# Substitutions in a nanobody against a DUF4258 protein

The target was a DUF4258 domain-containing protein from Cyanobacteriota: MKLSKILHSLVEKDAKIVAIPEFIIAGTYHDENHAQRRMQQRAINVNMIRVALAYGKYQFHSHARTWTLLDKCLKNTIYDSLIDDLRGLRIIAPIDKEEKCLFITTVYWDFKLAN

The starting nanobody, numbered sequentially along its chain, was: QVQLVESGGGLVQAGGSLRLSCAVSGRTARYRAVGWFRQAPGKEREFVAGISSDGRSTYVADSAKGRFTISRDNAKNSVYLQMDSLKPEDTALYYCAASGLPLSPDMPDPYNYQYWGQGTQVTVSS

In silico complex, binder last:
């Protein structure tokens, strides 16, 4: 079964996903291809991003927010069997005070951070 | 959030034309791509055509090339599917969908779309 279909079926029944803000990949800014290039190097679908926003290790910086899917973030969740498919996904978004929509500037795989 | 409402479906004779409309409500900065999909009874959803939110890039499935055209009206925040030379095989429930992901060759996958309309029925009689 295709990973995107399996992931969709899990996400549909996951109440934590409902709480995630809407998001877009901000490929139309000055670095308009930054996030798109990283996604094109390894296929990243919308539900992988949702899982990272809901379960990823969140870190707050002075001008950015980050989420990183570590193995321990997924262990003992409904995504446990998908750890090999999801580990190392990292999301970077700026701080946005007014928006209910998350403007993601960077999405990429960083396997050295997967622990 | 982004909401989509399709219209323009109906009954048409083979060889005829229809124009489907997708009214996209919500801020235009909240999606990157709009796609049209269709689903015939007993079949999975099939990608028909997609357009970037700025209208600069389009993508049309092989089954629709030369017959269907996707376009966008930024003033009305609407996406259109012009369907010409319709065949009975085009009979399906047609959905528009929107994604926060940019339009790319991977966008025929319906699981890359976050927002879906309710669908509009197109029936092509012989």
């Amino acid at each position: 079964m295709k990973l995107s279909k399996i992931l969709h079926s899990l996400v549909e029944k996951d109440a934590k996903i409902v709480a995630i803000p809407e998001f877009i990949i901000a490929g139309t800014y000055h670095d308009e291809n930054h996030a798109q290039r990283r996604m094109q190097q390894r296929a990243i679908n919308v539900n992988m991003i949702r899982v990272a926003l809901a379960y990823g290790k969140y870190q707050f910086h002075s001008h950015a927010r980050t989420w990183t899917l570590l193995d321990k973030c997924l262990k003992n969740t409904i995504y446990d069997s998908l750890i090999d498919d999801l580990r190392g996904l990292r999301i970077i978004a700026p701080i946005d005070k007014e928006e209910k929509c998350l403007f993601i500037t960077t999405v990429y795989w960083d396997f050295k951070l997967a622990n | 959030q982004v909401q989509l409402v399709e219209s323009g479906g109906g009954l048409v004779q083979a060889g005829g034309s229809l124009r489907l409309s997708c009214a996209v409500s919500g801020r235009t900065a909240r999606y990157r791509a709009v796609g049209w999909f269709r689903q015939a009874p007993g079949k999975e959803r099939e990608f028909v055509a997609g357009i970037s939110s700025d209208g600069r890039s389009t993508y049309v499935a092989d089954s629709a090339k030369g017959r269907f055209t996707i376009s966008r009206d930024n003033a009305k925040n609407s996406v259109y599917l012009q369907m010409d030379s319709l065949k009975p095989e085009d009979t399906a429930l047609y959905y528009c969908a929107a994604s926060g992901l940019p339009l790319s060759p991977d966008m025929p996958d319906p699981y890359n779309y976050q927002y879906w309309g309710q669908g509009t029925q197109v029936t092509v009689s012989s």

All structures and binding changes described here were predicted by computer, and none was measured.

## The CDR3 loop

Q114Y in the binder's CDR3 produced far looser predicted binding than the starting template. Gln114 had rested against the target's Phe23 and Val46, whereas the tyrosine candidate could not be placed reliably. The ring may have been too bulky for that space, and glutamine stayed.

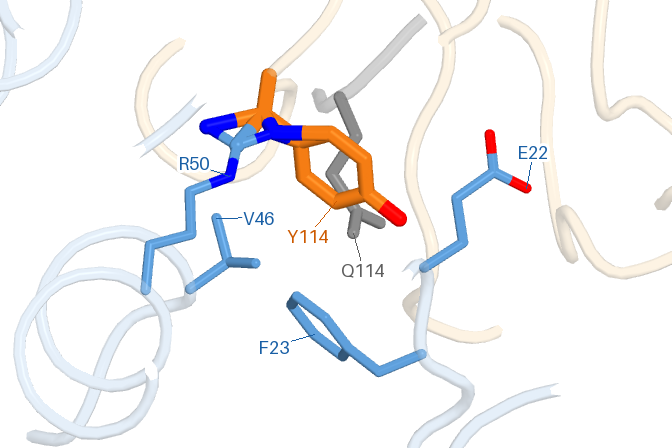
Q114Y near target Glu22, Phe23, Val46 and Arg50, with the old side chain gray, the new one orange and target residues blue. Dashes in these pictures mark polar contacts in a single prediction; some don't hold up in repeat predictions, and the text doesn't count them.

Following D109N, also in CDR3, computed affinity decreased relative to the template. Asp109 had hydrogen-bonded to target Ser4, and with asparagine the binding mode became uncertain. Asparagine is similar in size but neutral, which suggested that the charge mattered. Aspartate was retained.

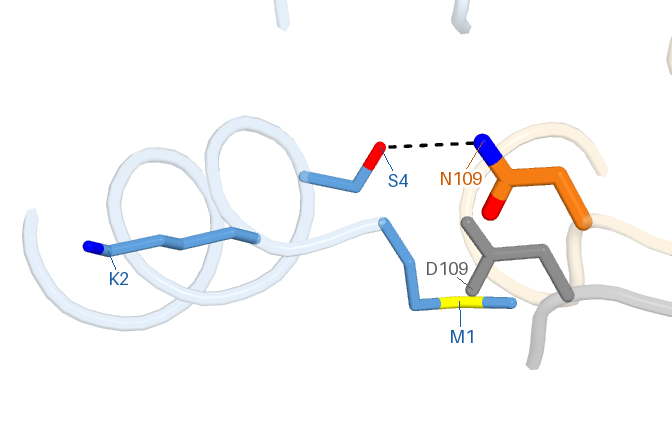
D109N with target Met1, Lys2 and Ser4.

The next candidate carried L103D, which raised the predicted affinity. In CDR3, Leu103 had only grazed target Gln36, and Asp103 only grazed target Tyr29, but the binder shifted its pose. Its Thr28 gained a hydrogen bond to target Glu22, and its Thr28 and Tyr31 settled against target Ile24.

In exchange, binder Arg32 and Tyr115 lost their respective hydrogen bonds to the target's Ile25 backbone and Glu22, and framework Glu44 lost its salt bridge to target Lys5. The benefit probably came from this repositioning more than from any direct contact. The candidate became the template.

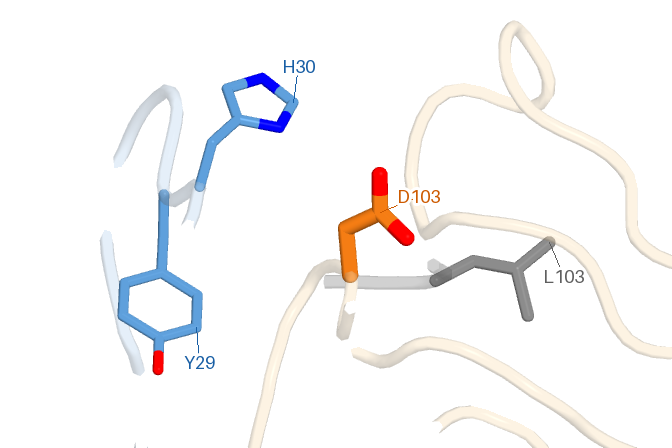
L103D with target Tyr29 and His30.

## Contacts with the target's first helix and strands

Y111T made for a much worse binder in the predictions and was dropped. Tyr111 of CDR3 had lain across the target's helical Ser4, Lys5 and His8. Threonine gave no dependable pose, perhaps because its short, branched side chain could not span that surface.

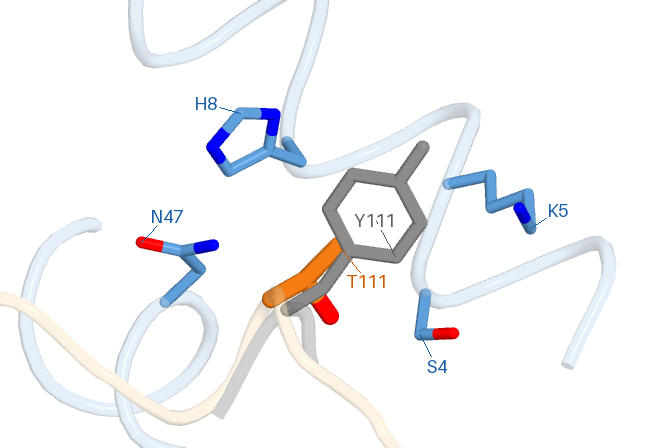
Y111T with target Ser4, Lys5, His8 and Asn47.

The computed effect of Y31G on binding was strongly unfavorable. Tyr31 of CDR1 had packed against Ile24 and Phe103 in the target's strands, and no convincing complex emerged without it. Glycine presumably uncovered this hydrophobic patch and may also have loosened the loop. The template kept Tyr31.

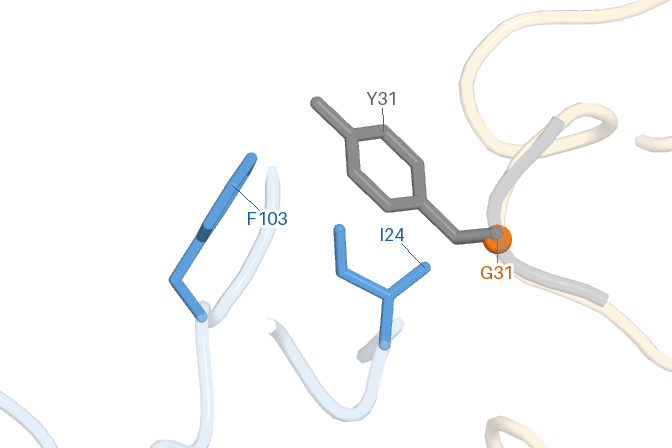
Y31G laid onto the template's pose, with target Ile24 and Phe103.

The consequence of Y111H was greatly weakened predicted binding, so it too was discarded. The tyrosine's packing on target Ser4, Lys5 and His8 gave way to an uncertain pose. An aromatic ring alone seemed insufficient, histidine being smaller and more polar.

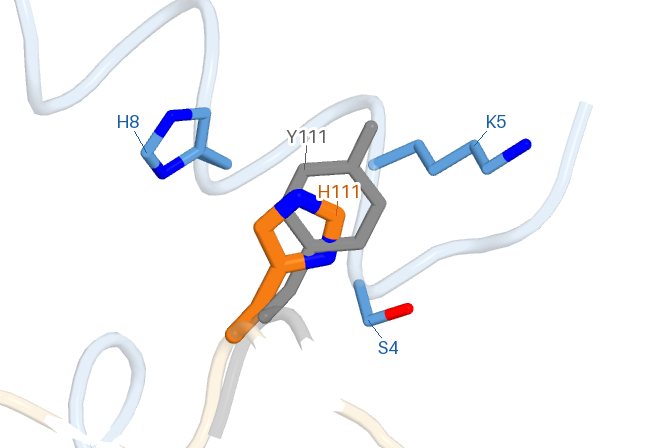
Y111H with target Ser4, Lys5 and His8.

P102L, compared with the template, produced far looser modelled binding. Pro102 in CDR3 had sat against target Ile25 and Tyr29, while the leucine candidate had no reliable placement. Proline restricts the backbone, so it may have held a loop shape that leucine could not. It was left in place.

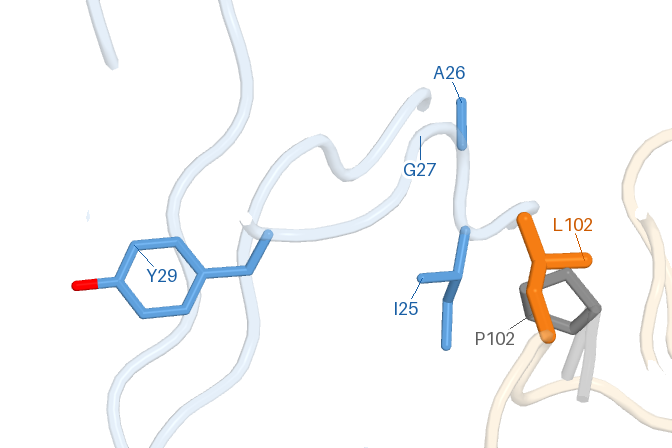
P102L with target Ile25, Ala26, Gly27 and Tyr29.

Predicted affinity increased following R32Y in CDR1. Arg32 had formed a salt bridge with target Glu22, whereas Tyr32 hydrogen-bonded to that residue and also packed against target Ile24. Elsewhere, binder Tyr31 gained contact with target Ala26, and binder Asp106 lost a salt bridge to target Lys2. Tyrosine's hydroxyl and ring plausibly suited a spot where acidic and hydrophobic side chains lay together. The substitution entered the template.

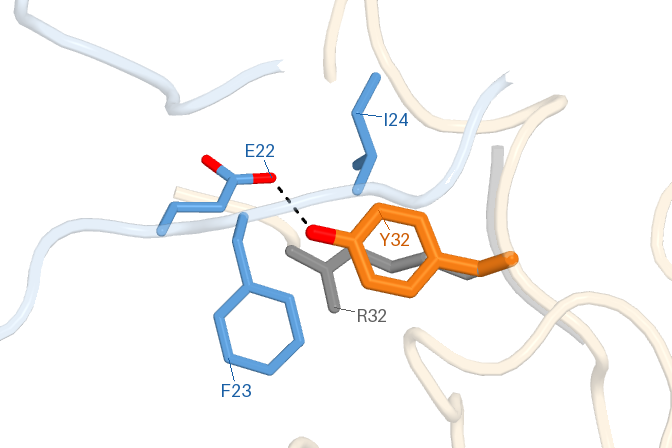
R32Y with target Glu22, Phe23 and Ile24.

With D109Y, expected affinity was lowered sharply. In this template, binder Asp109 had made both a salt bridge to target Lys2 and a hydrogen bond to target Ser4. Tyrosine left the pose unresolved and was rejected. Like asparagine it removed the charge, and its added bulk may explain the larger loss.

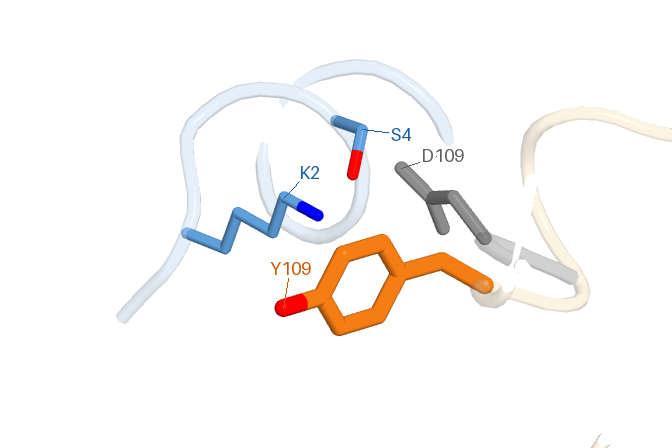
D109Y laid onto the template's pose, with target Lys2 and Ser4.

Y111L made for a far worse predicted binder and was set aside. No trustworthy arrangement replaced the tyrosine's contacts with target Ser4, Lys5 and His8. Taken with threonine and histidine, leucine suggested that this helix needed tyrosine's broad ring, its hydroxyl or both.

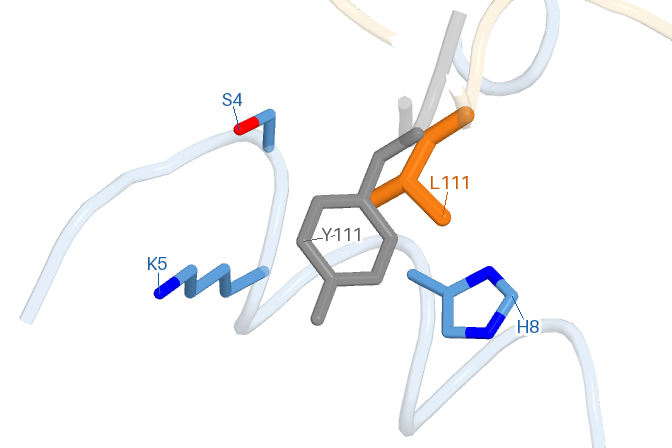
Y111L with target Ser4, Lys5 and His8.

## The ends and middle of CDR3

The modelled effect of S104L on binding was unfavorable, so serine stayed. Neither residue touched the target consistently, and the contacts did not explain the loss.

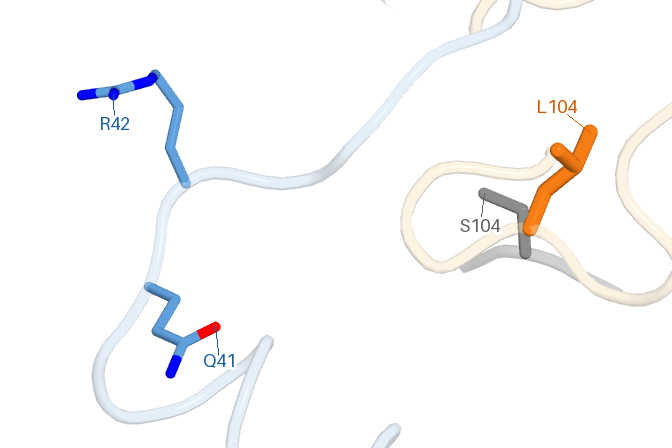
S104L with target Gln41 and Arg42.

Y115R resulted in essentially preserved predicted binding. Tyr115 had only brushed target Glu22, and arginine formed a salt bridge with it. Binder Pro102 gained packing on target Tyr29, and binder Gln114 a hydrogen bond to the target's Phe23 backbone. However, binder Thr28 lost its hydrogen bond to Glu22, so the gains and the loss may have cancelled. The template was unchanged.

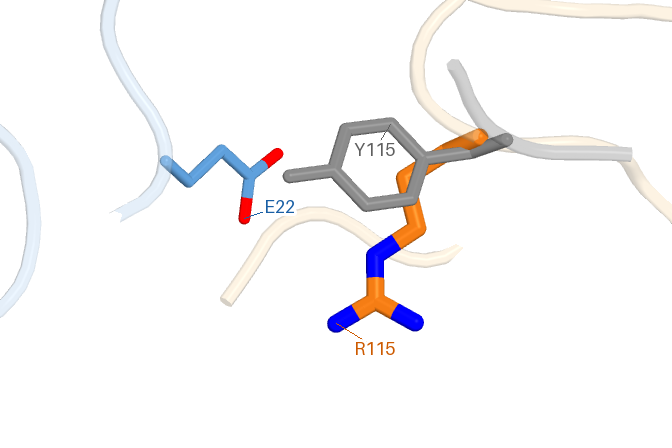
Y115R with target Glu22.

G100S produced tighter computed binding than the template. Gly100 had made only glancing contact with target Ile25 and Val46. Ser100 packed against target Phe23 and hydrogen-bonded to its backbone, although binder Thr28 lost its packing on target Ile24. A small polar side chain apparently filled spare room and gave the strand's backbone a partner. Serine was carried forward.

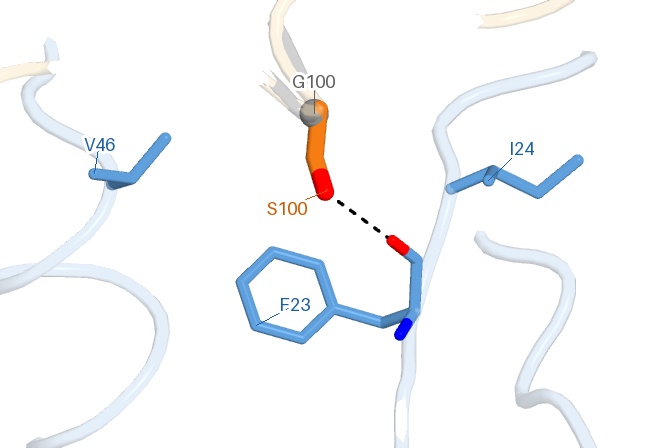
G100S with target Phe23, Ile24 and Val46.

Following D103L, which restored the starting residue, predicted affinity decreased. Aspartate's light touch on target Tyr29 disappeared, and leucine found no lasting contact. Binder Ser100 and Pro102 also stopped packing on target Phe23 and Ile25, respectively. This again suggested that Asp103 acted indirectly, through the loop's position, and it was kept.

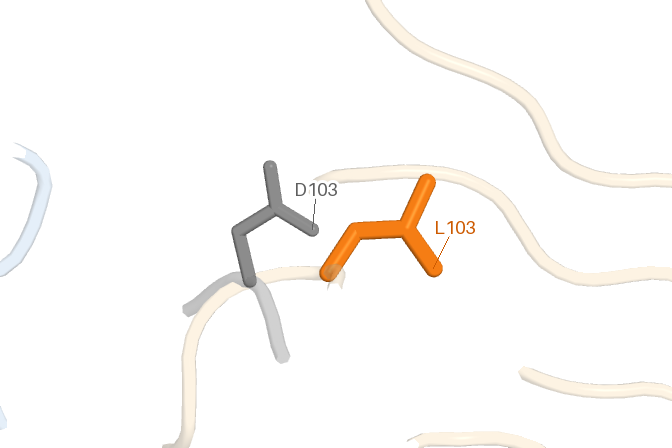
D103L, with no target residue near enough to be drawn.

In the L101M candidate, expected affinity was neither clearly raised nor lowered. Leu101 had packed against target Asn45 and Val46, while methionine lay against target Ile25, Ile44 and Asn45. One set of contacts seemed to stand in for the other, and the template retained leucine.

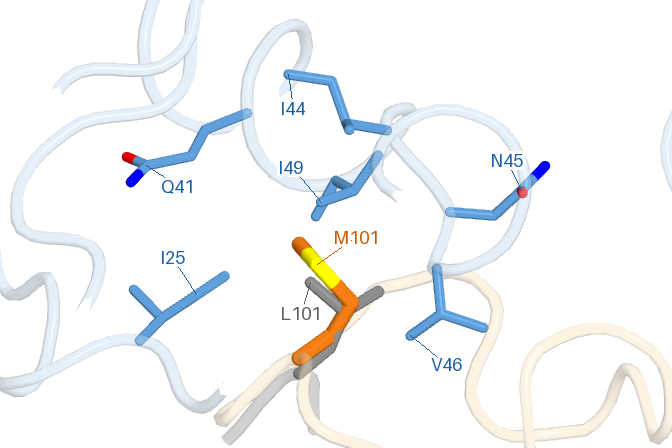
L101M with target Ile25, Ile44, Asn45, Val46 and their neighbors.

P108A made for an essentially unchanged binder in the predictions and was not adopted. Neither side chain had a steady contact with the target. Unlike binder Pro102, this proline appeared dispensable.

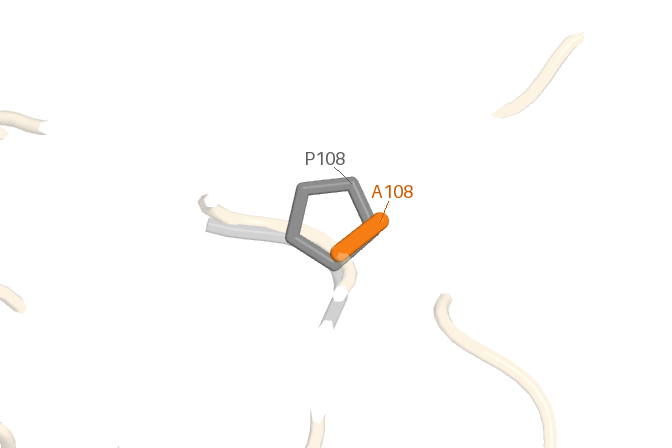
P108A, with no target residue near enough to be drawn.

## The whole interface

The best design overall carried R32Y/G100S/L103D. It had a confidently modelled interface and was predicted to bind far better than the starting nanobody.

Its sequence was: QVQLVESGGGLVQAGGSLRLSCAVSGRTARYYAVGWFRQAPGKEREFVAGISSDGRSTYVADSAKGRFTISRDNAKNSVYLQMDSLKPEDTALYYCAASSLPDSPDMPDPYNYQYWGQGTQVTVSS

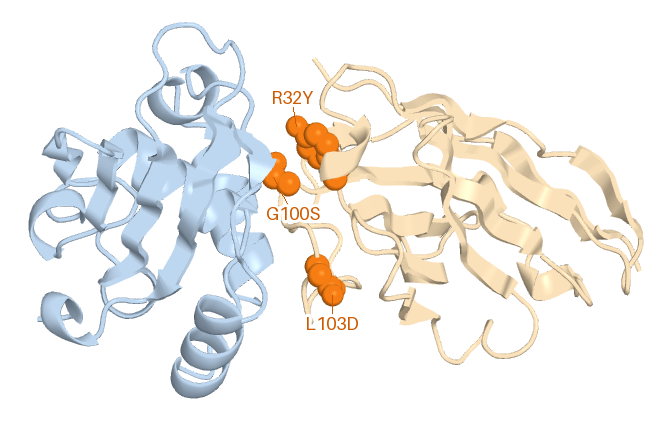
The whole final complex, with the target pale blue, the binder pale orange and the R32Y/G100S/L103D side chains as orange spheres.

The predictions favored binder tyrosines on two target surfaces. Tyr111 covered the helix at Ser4, Lys5 and His8, while Tyr31 and Tyr32 covered the patch around Ile24. Target Glu22 took hydrogen bonds from binder Thr28 and Tyr32, and salt bridges to it from arginine at binder position 32 or 115 brought no advantage.

In CDR3, the predictions favored a small hydrogen-bonding serine at 100 against target Phe23, a hydrophobic leucine or methionine at 101, and proline at 102 against target Ile25. They preferred aspartate both at 109, beside target Ser4, and at 103, where its role seemed indirect. Binder Gln114 packed on target Val46, whose backbone hydrogen-bonded to binder Asn112, a position that was never varied.

The changes to avoid, on these predictions, were shrinking the binder's Tyr31 or Tyr111, removing the charge at 109, swapping Pro102 for leucine and putting a bulky ring at 114. Leucine was also disfavored at 103 and 104, even though those positions made little or no contact with the target.